# A two-helix minibinder on an EF-G domain, one variant at a time

The surface this binder covers has two parts. One is a helix of the target together with the strand that follows it. The other is a patch where a second strand turns through a short loop into another helix. The first part mixes greasy and polar side chains, while the second begins with two acidic residues.

The target is an elongation factor EFG domain-containing protein from an Actinomycetes bacterium. The binder is a 67-residue minibinder that meets it with two helices.

Target sequence: MAFKIAASMAFKKGVADASPIILEPIMELEISVPEEYMGDIIGDINSKRGKIISISAEKNNQLIKASVPQSETFNYAVDLKSMTQGRGIFRQKFSHYDELPHNLAEIIIEERKKQQDAE

Starting binder sequence: SRKERIRALLNRFMKILLKIQRKLDRRLERARRRGDIKEVRRVEKELEALSNKIVKGVRKFQKAIRQ

Co-folded model of the target and the binder:
Amino acid sequence: MAFKIAASMAFKKGVADASPIILEPIMELEISVPEEYMGDIIGDINSKRGKIISISAEKNNQLIKASVPQSETFNYAVDLKSMTQGRGIFRQKFSHYDELPHNLAEIIIEERKKQQDAE
Amino acid sequence: SRKERIRALLNRFMKILLKIQRKLDRRLERARRRGDIKEVRRVEKELEALSNKIVKGVRKFQKAIRQ
């Protein structure tokens, strides 16, 4: 498991609990690919902690809309071309911040504690 | 055609599973708001299982379309 955790974090504090909540930026991807690549695209999105929003037909292609953590999108243009033999295209835009999954948040919090202890 | 029927089944499969995904997302949000960590972990596990089911299902339909 790589440390591809979002570079930006936001903290949310409640009245009764000051525990930090780690947020990560989520990108919306719109991906157009020939049908034969759809399984590879969806599998790749899953491996990047992404979610499928919708799938629809668009002329000769399939249009896949997905949400993917920004941390997993930095090399997406290269990944998409590799998976689709140059035939895939995509657009992306910022969507929203979402709470980091609990297991990943624990890892980041523990790594922060180790860095503080070592300084 | 056979391929069109398989595509229609895939579309129905996706609609059903994405609806379940939205319900799990709302359940996760409620658990987070009330601080129910055990429920958060349960829902995160169910979301992971659902995502894997989506991948496996899409690949199965795609293989059937190729035949």
């Amino acid at each position: 498991m790589a440390f591809k955790i979002a570079a930006s974090m936001a903290f949310k504090k409640g009245v009764a609990d000051a525990s930090p909540i780690i947020l990560e930026p989520i990108m919306e991807l719109e991906i157009s690919v020939p049908e034969e690549y759809m399984g590879d695209i969806i599998g790749d999105i899953n491996s990047k902690r992404g979610k499928i929003i919708s799938i629809s037909a668009e002329k000769n292609n399939q249009l896949i809309k997905a949400s993917v953590p920004q941390s997993e999108t930095f090399n997406y243009a290269v990944d998409l071309k590799s998976m689709t033999q140059g035939r895939g295209i995509f657009r992306q835009k910022f969507s929203h911040y979402d709470e980091l999954p609990h297991n990943l948040a624990e890892i980041i919090i523990e790594e922060r504690k180790k860095q503080q202890d070592a300084e | 055609s056979r391929k069109e029927r398989i595509r229609a089944l895939l579309n129905r499969f996706m609609k059903i599973l994405l609806k379940i995904q939205r319900k799990l997302d709302r359940r996760l949000e409620r658990a987070r708001r009330r601080g129910d960590i055990k429920e958060v972990r349960r829902v995160e596990k169910e979301l992971e299982a659902l995502s894997n089911k989506i991948v496996k299902g899409v690949r199965k339909f795609q293989k059937a379309i190729r035949q």

Everything below is computed, not measured: the structures are models, and each outcome rests on how a structure prediction model scores the interface, not on an assay.

On the target, the first part runs from E35 to N46 and on through K51 to I55; the second runs from D98 to N103. Each variant is compared with the parent sequence, the best design so far, and replaces it only if it ranks higher.

## 1. D25Y + R32K

Problem: On binder helix 1, D25 forms a salt bridge with the target's K51. R32 forms salt bridges with the target's D98 and E99, and also hydrogen-bonds to the backbone of E99. What happens when D25 becomes tyrosine and R32 becomes lysine?

Solution: The predicted effect is strongly negative, and the parent sequence stays. Y25 still packs on K51 but has no charge to pair with it, and K32 makes only slight contact with E99. The likely reason is lost charge pairing, though the two substitutions can't be separated.

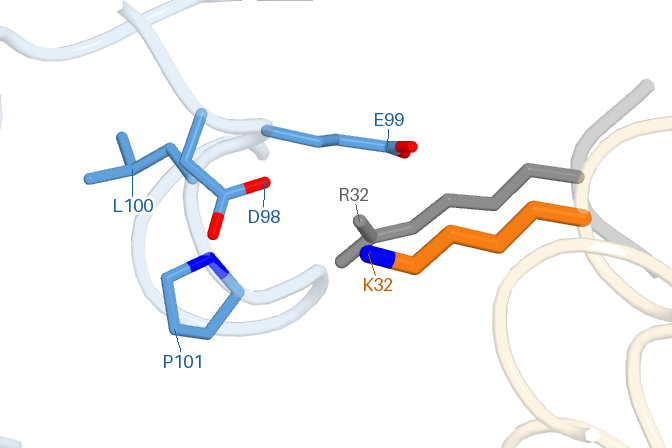
Close-up of R32K, with the old side chain in gray, the new one in orange and target residues D98, E99, L100 and P101 in blue. Each close-up shows one of several predicted models, with close polar atoms joined by dashes; the text counts only contacts that most of the models share.

## 2. V40S + S51T

Problem: On helix 2, V40 only grazes the target's H102, while S51 hydrogen-bonds to the target's N46. Can serine at 40 and threonine at 51 do the same jobs?

Solution: This variant ranks far lower, so the parent sequence is unchanged. S40 still grazes H102. T51 packs on N46 without the hydrogen bond, and the binder's E44 loses its packing on P101. The extra methyl group of threonine may disturb a snug polar contact, but these changes look small beside the size of the drop.

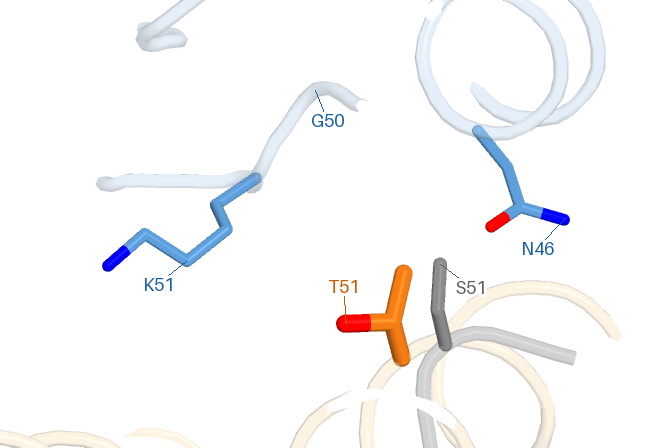
Close-up of S51T near target residues N46, G50 and K51.

## 3. L18S + R41Y

Problem: L18, on helix 1, packs on the target's I52. R41, on helix 2, forms a salt bridge with the target's E106. Does the interface tolerate a small polar serine at 18 and an aromatic tyrosine at 41?

Solution: The pair is computed to be unfavorable, and the parent sequence remains. S18 makes only light contact with I52 and I53, and Y41 has no lasting contact with the target. L10 gains packing on M38, which evidently doesn't compensate. Serine is probably too small and polar to cover an isoleucine.

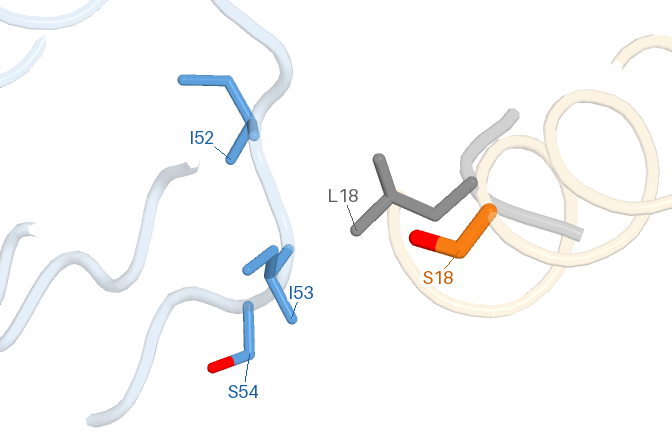
Close-up of L18S beside target residues I52, I53 and S54.

## 4. R59K + R66M

Problem: Near the end of helix 2, R59 packs on the target's G39, and R66 hydrogen-bonds to the backbone of the target's E36. What do lysine at 59 and methionine at 66 change?

Solution: The variant is predicted to stabilize the complex, and it becomes the new parent sequence. K59 packs on G39 as arginine did. M66 gives up the hydrogen bond and packs on E36 instead. Methionine may suit this spot because it has no charge to strip of water, but the contacts don't show which substitution matters.

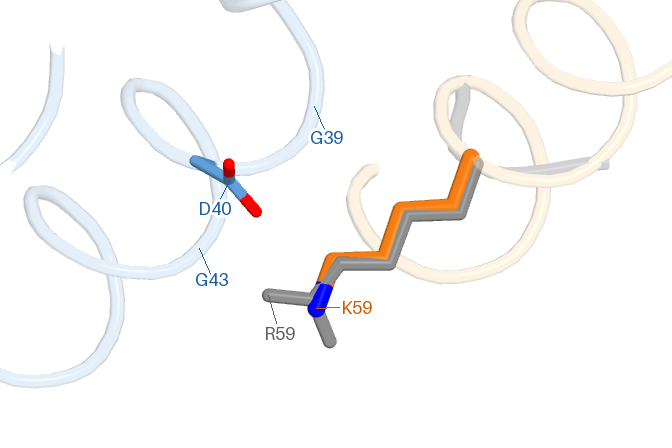
Close-up of R59K with target residues G39, D40 and G43.

## 5. D25S + V40L

Problem: D25 still pairs with the target's K51, and V40 still sits at the margin near H102. Is a small, neutral serine enough at 25, with a longer leucine at 40?

Solution: The predicted effect is negative, and the parent sequence holds. S25 hardly reaches K51, and L40 finds no stable partner on the target. Losing the negative charge opposite a lysine is the plainer explanation, although L40 may contribute.

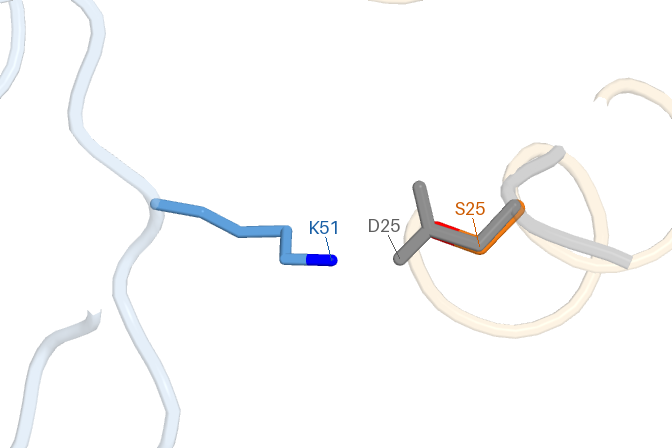
Close-up of D25S facing the target's K51.

## 6. V55R + I65R

Problem: V55 sits in the middle of helix 2 and packs on the target's I42, G43 and N46. I65, near the end of the helix, lies lightly against E35. Can both positions take an arginine?

Solution: The variant is predicted to destabilize the complex severely, and it is not carried forward. R55 keeps only a faint contact with N46, while R65 packs on E36. Nearby, I37 loses H102, N52 loses its hydrogen bond to N46, and V58 shifts from M38 to G39. A long charged side chain probably doesn't fit where a compact valine was buried.

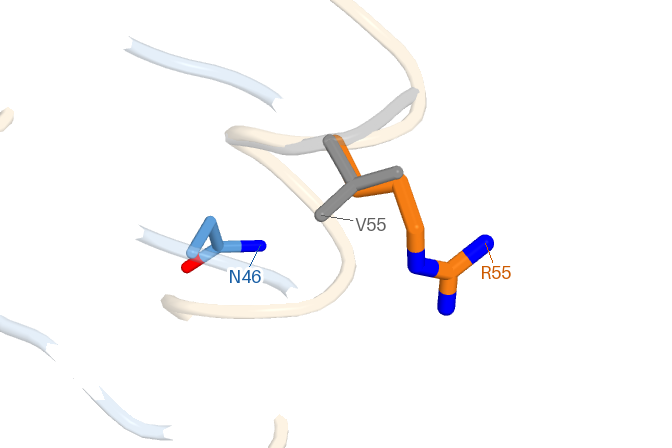
Close-up of V55R near the target's N46, with the old binder laid onto the new pose.

## 7. R32H + I54Q

Problem: R32 holds the target's D98 and E99 through salt bridges, packing and a backbone hydrogen bond. I54, on helix 2, touches I42 only lightly. How do histidine at 32 and glutamine at 54 compare?

Solution: This one ranks far lower than the parent sequence, which stays. H32 hydrogen-bonds to E99 and packs on it, but its link to D98 is gone. Q54 brushes N46 and I52. Histidine is shorter and usually carries little positive charge, so it likely answers the acidic pair less well.

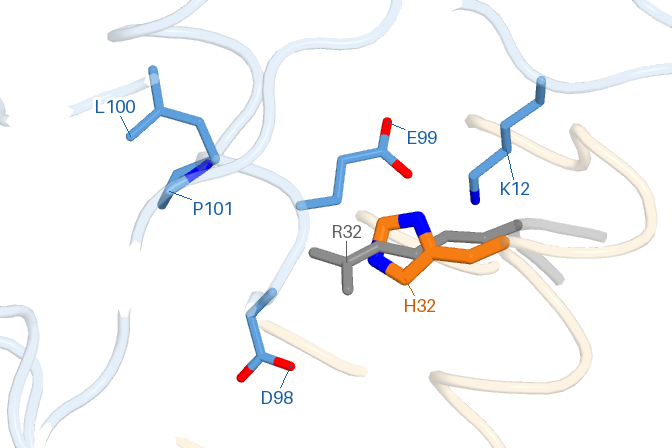
Close-up of R32H with target residues K12, D98, E99, L100 and P101.

## 8. R7Q + D25R

Problem: Helix 1 has a salt bridge at each of two positions: R7 with the target's E35, and D25 with K51. What if the first charge is removed and the second reversed?

Solution: The pair is computed to be very unfavorable, and the parent sequence is kept. The model doesn't settle on a reliable placement for this variant, so its new contacts can't be read. Charge offers a simple inference: R25 would face a lysine of like charge, and Q7 can't form a salt bridge with E35.

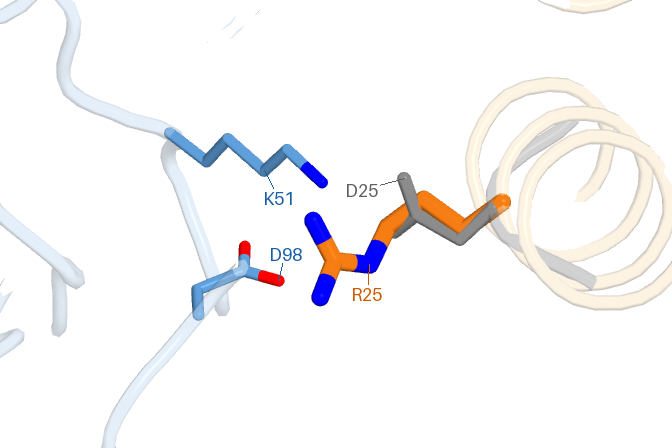
Close-up of D25R near target residues K51 and D98, with the variant laid onto the earlier design's pose.

## 9. R41Q + K59P

Problem: In the current parent, R41 packs on and hydrogen-bonds to the target's H102, and forms a salt bridge with E106. K59 packs on G39. Can glutamine and proline replace them?

Solution: A large negative effect is predicted, and the parent sequence stays. Q41 still packs on H102, but P59 has no steady contact. Other contacts also go: N52 with N46, V55 with I42, and M66 with E36. Proline usually disrupts a helix, which could explain losses on both sides of position 59.

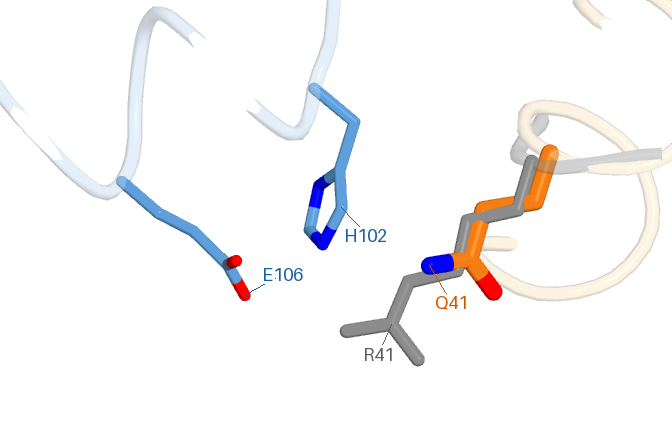
Close-up of R41Q with target residues H102 and E106.

## 10. R41I + Q62V

Problem: R41 makes the same contacts with H102 and E106. Q62 hydrogen-bonds to the backbone of the target's E35, E36 and G39 and packs on E36. What happens when both polar side chains become branched and greasy?

Solution: The variant ranks higher and becomes the new parent sequence. On paper it loses a salt bridge and several hydrogen bonds, while I41 still packs on H102 and V62 on E36. The contact list doesn't explain the gain. One possibility is that isoleucine and valine pack without the cost of burying polar groups.

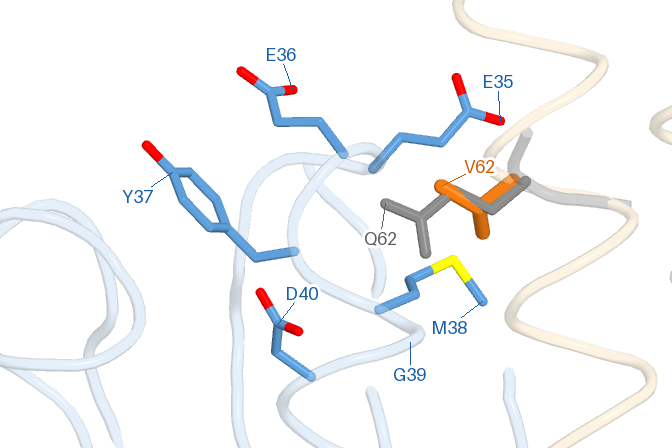
Close-up of Q62V beside target residues E35, E36, Y37, M38, G39 and D40.

## 11. E44R + I54A

Problem: E44, on helix 2, packs on the target's P101 and H102 and hydrogen-bonds to the backbone of H102. I54 lightly touches I42. Does arginine work at 44, with alanine at 54?

Solution: It is predicted to be much worse, so the parent sequence is unchanged. R44 keeps P101 and hydrogen-bonds to the backbone of E99, a bond that R32 loses. I41 also loses H102, I65 loses E35, and A54 has no firm contact. The new arginine may be competing with R32 for the same acidic corner.

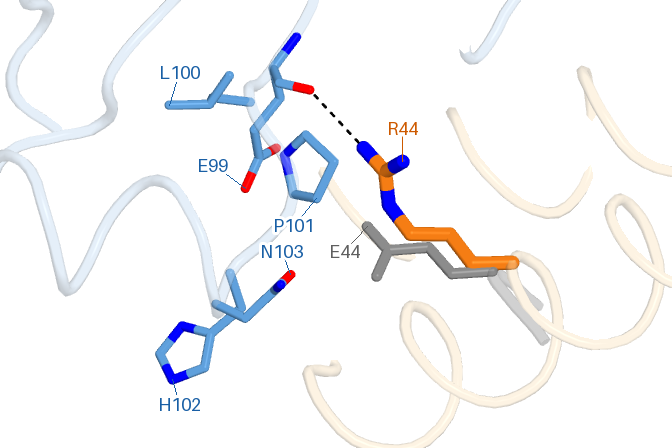
Close-up of E44R with target residues E99, L100, P101, H102 and N103.

## 12. R7H + I65L

Problem: R7 packs on the target's E35 and forms a salt bridge with it, and I65 now packs on E35 as well. Can histidine and leucine share that residue instead?

Solution: The predicted effect is close to neutral, and the parent sequence is retained. H7 hydrogen-bonds to E35, while L65 only skims it. A polar hydrogen bond may make up for much of the lost salt bridge here.

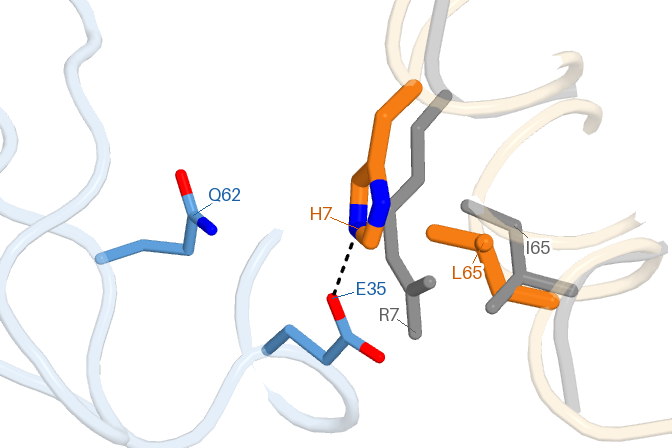
Close-up of R7H and I65L around target residues E35 and Q62.

## 13. V58F + I65T

Problem: V58 packs on the target's M38 and I42, and I65 on E35. Is there room for a phenylalanine at 58, with a polar threonine at 65?

Solution: The complex is predicted to be strongly destabilized, and the parent sequence stays. F58 packs on M38, I42 and I55, yet M14 loses I55 and V62 loses E36. T65 barely meets E35. The bulky ring probably takes space that its neighbors were using.

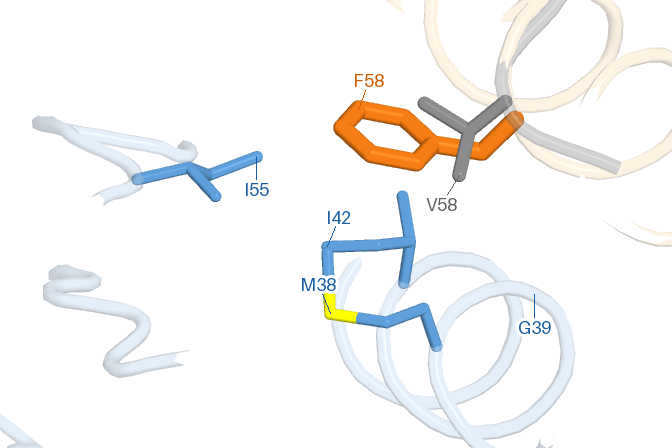
Close-up of V58F with target residues M38, G39, I42 and I55.

## 14. D25E + V62I

Problem: D25 pairs with the target's K51, and V62 packs on E36. Each substitution keeps the chemistry and adds one carbon. Does the extra reach matter?

Solution: The variant ranks about level with the parent sequence, which is kept. E25 keeps the salt bridge and adds packing on K51, although Q21 loses its own packing there. I62 spreads over E35, E36 and M38. Conserved charge and greasiness likely explain why so little changes.

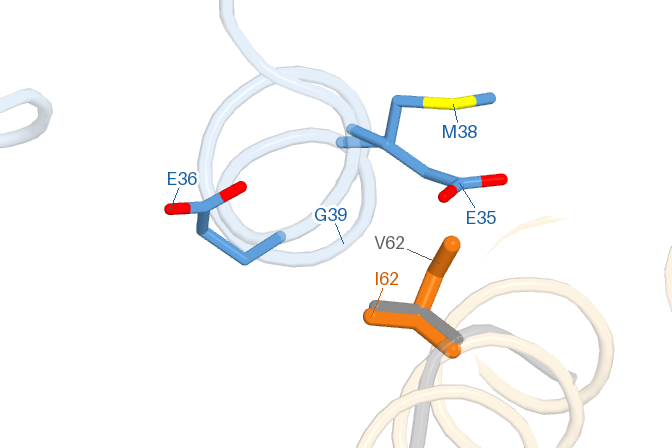
Close-up of V62I with target residues E35, E36, M38 and G39.

## 15. M14D + I41R

Problem: M14, on helix 1, packs on the target's I55, and I41 packs on H102. What if both become charged?

Solution: This variant ranks far below the parent sequence, which remains. The model gives no trustworthy placement, so no new contacts can be described. An aspartate facing an isoleucine would be a poor match, but I41R changes too, and the blame can't be divided.

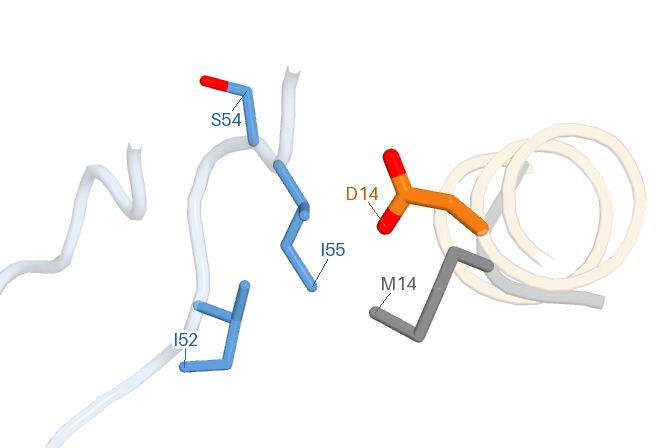
Close-up of M14D near target residues I52, S54 and I55, with the variant laid onto the earlier design's pose.

## 16. R32Y + I41L

Problem: R32 still grips the target's D98 and E99, and I41 packs on H102. Can an aromatic ring replace the arginine while leucine replaces its isomer?

Solution: The pair is computed to be unfavorable, and the parent sequence stands. Y32 packs on I21 and E99, and L41 still packs on H102, which E44 no longer does. Tyrosine makes contact but can't offer the positive charge that D98 and E99 favor.

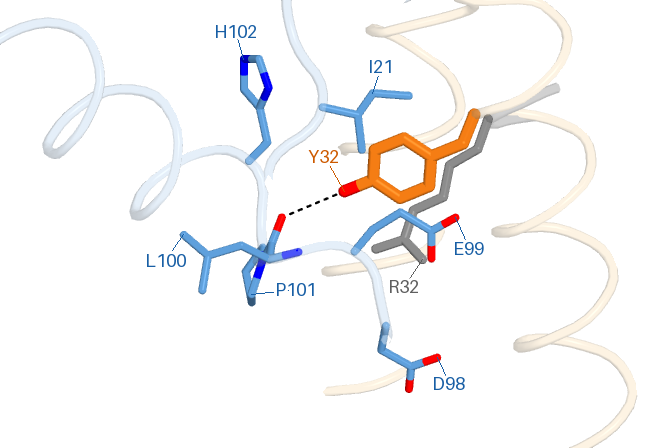
Close-up of R32Y with target residues I21, D98, E99, L100, P101 and H102.

## 17. R7K + L18K

Problem: R7 packs on and pairs with the target's E35, while L18 covers I52. What does a lysine do at each position?

Solution: The predicted effect is strongly negative, and the parent sequence is unchanged. K7 keeps the salt bridge, and K3 adds another to E35. K18 packs on I53 and hydrogen-bonds to its backbone, but no longer covers I52. Q21, E44 and S51 each lose a contact. Placing a charge on a greasy strand is the likelier cost.

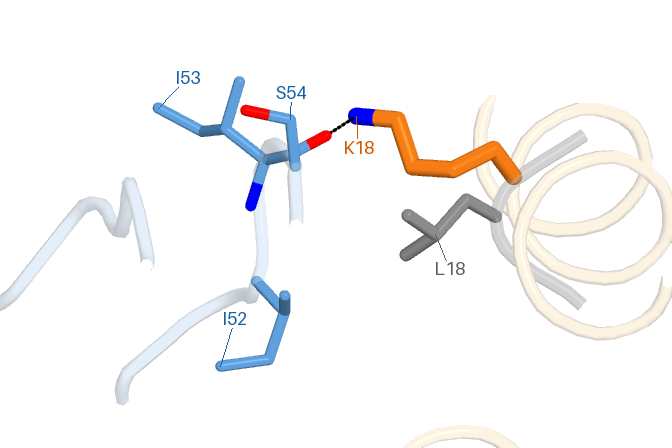
Close-up of L18K beside target residues I52, I53 and S54.

## 18. Q21M + E44L

Problem: Q21 packs on the target's K51 and hydrogen-bonds to the backbone of I52. E44 does similar double duty at P101 and H102. Can greasy side chains take over?

Solution: The variant is predicted to be far worse, and the parent sequence holds. Its placement is too uncertain to read contacts from. Neither methionine nor leucine can make the side-chain hydrogen bonds that were there, which may be part of the reason.

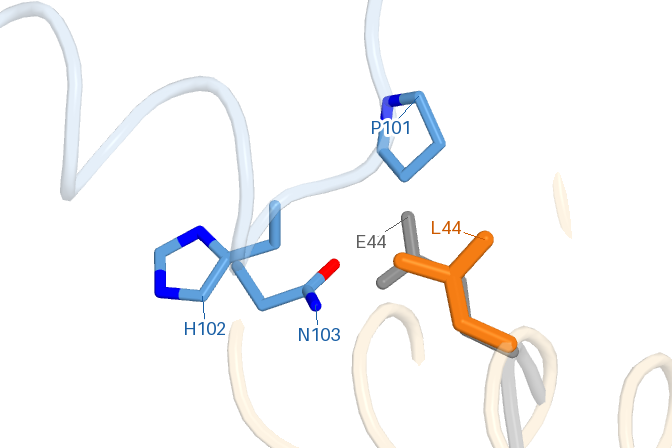
Close-up of E44L near target residues P101, H102 and N103, with the variant laid onto the earlier design's pose.

## 19. L18E + I54M

Problem: L18 packs on the target's I52, and I54 lightly touches I42. How do glutamate at 18 and methionine at 54 fare?

Solution: It ranks lower, and the parent sequence is kept. E18 only grazes I53, S54 and I55, while M54 gains packing on I52. That gain doesn't rescue the variant, plausibly because a negative charge sits poorly against isoleucines.

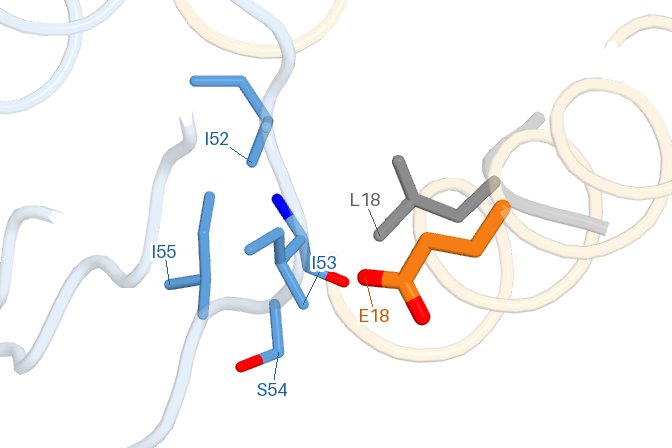
Close-up of L18E with target residues I52, I53, S54 and I55.

## The best design

The best design overall is the parent sequence left after the last variant. It carries R41I, R59K, Q62V and R66M, and is predicted to rank far better than the starting sequence.

Final binder sequence: SRKERIRALLNRFMKILLKIQRKLDRRLERARRRGDIKEVIRVEKELEALSNKIVKGVKKFVKAIMQ

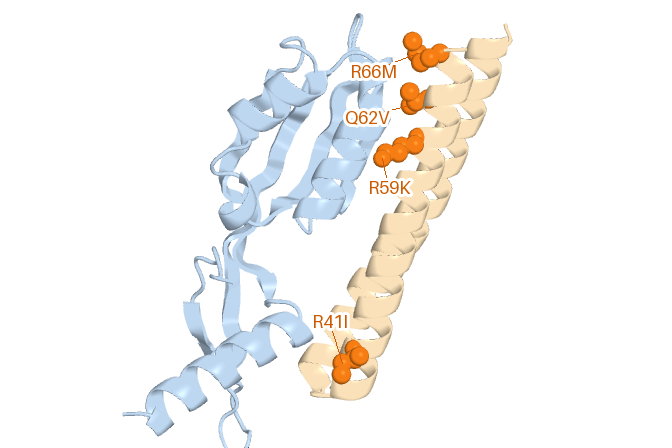
The whole final complex, with the target in pale blue, the binder in pale orange and the side chains that differ from the start as orange spheres.

## What this target wants from a binder

The predictions favor matching charge at the edges. Binder position 25 wants an acid opposite the target's K51: glutamate holds level with aspartate, while tyrosine, serine and arginine all appear in losing pairs. Position 32 wants arginine for D98 and E99, since lysine, histidine and tyrosine all come out lower. Position 7 is looser: it faces E35, and histidine is tolerated there.

Between those edges, they favor greasy side chains of the right size. Position 18 wants leucine over I52, and serine, lysine and glutamate all do worse. Valine at 55 and 58 and methionine at 14 appear to fit, though each was tested only once and alongside another substitution. At 41, isoleucine looks better than the arginine it replaces, and at 62 valine or isoleucine serves well.

A few polar contacts seem worth keeping: Q21 at the K51–I52 backbone, E44 at P101 and H102, and S51 at N46. What to avoid is charge against the isoleucine strand, reversed charge at K51, and proline within helix 2. Because every variant pairs two substitutions, these lessons are leads for testing, not settled rules.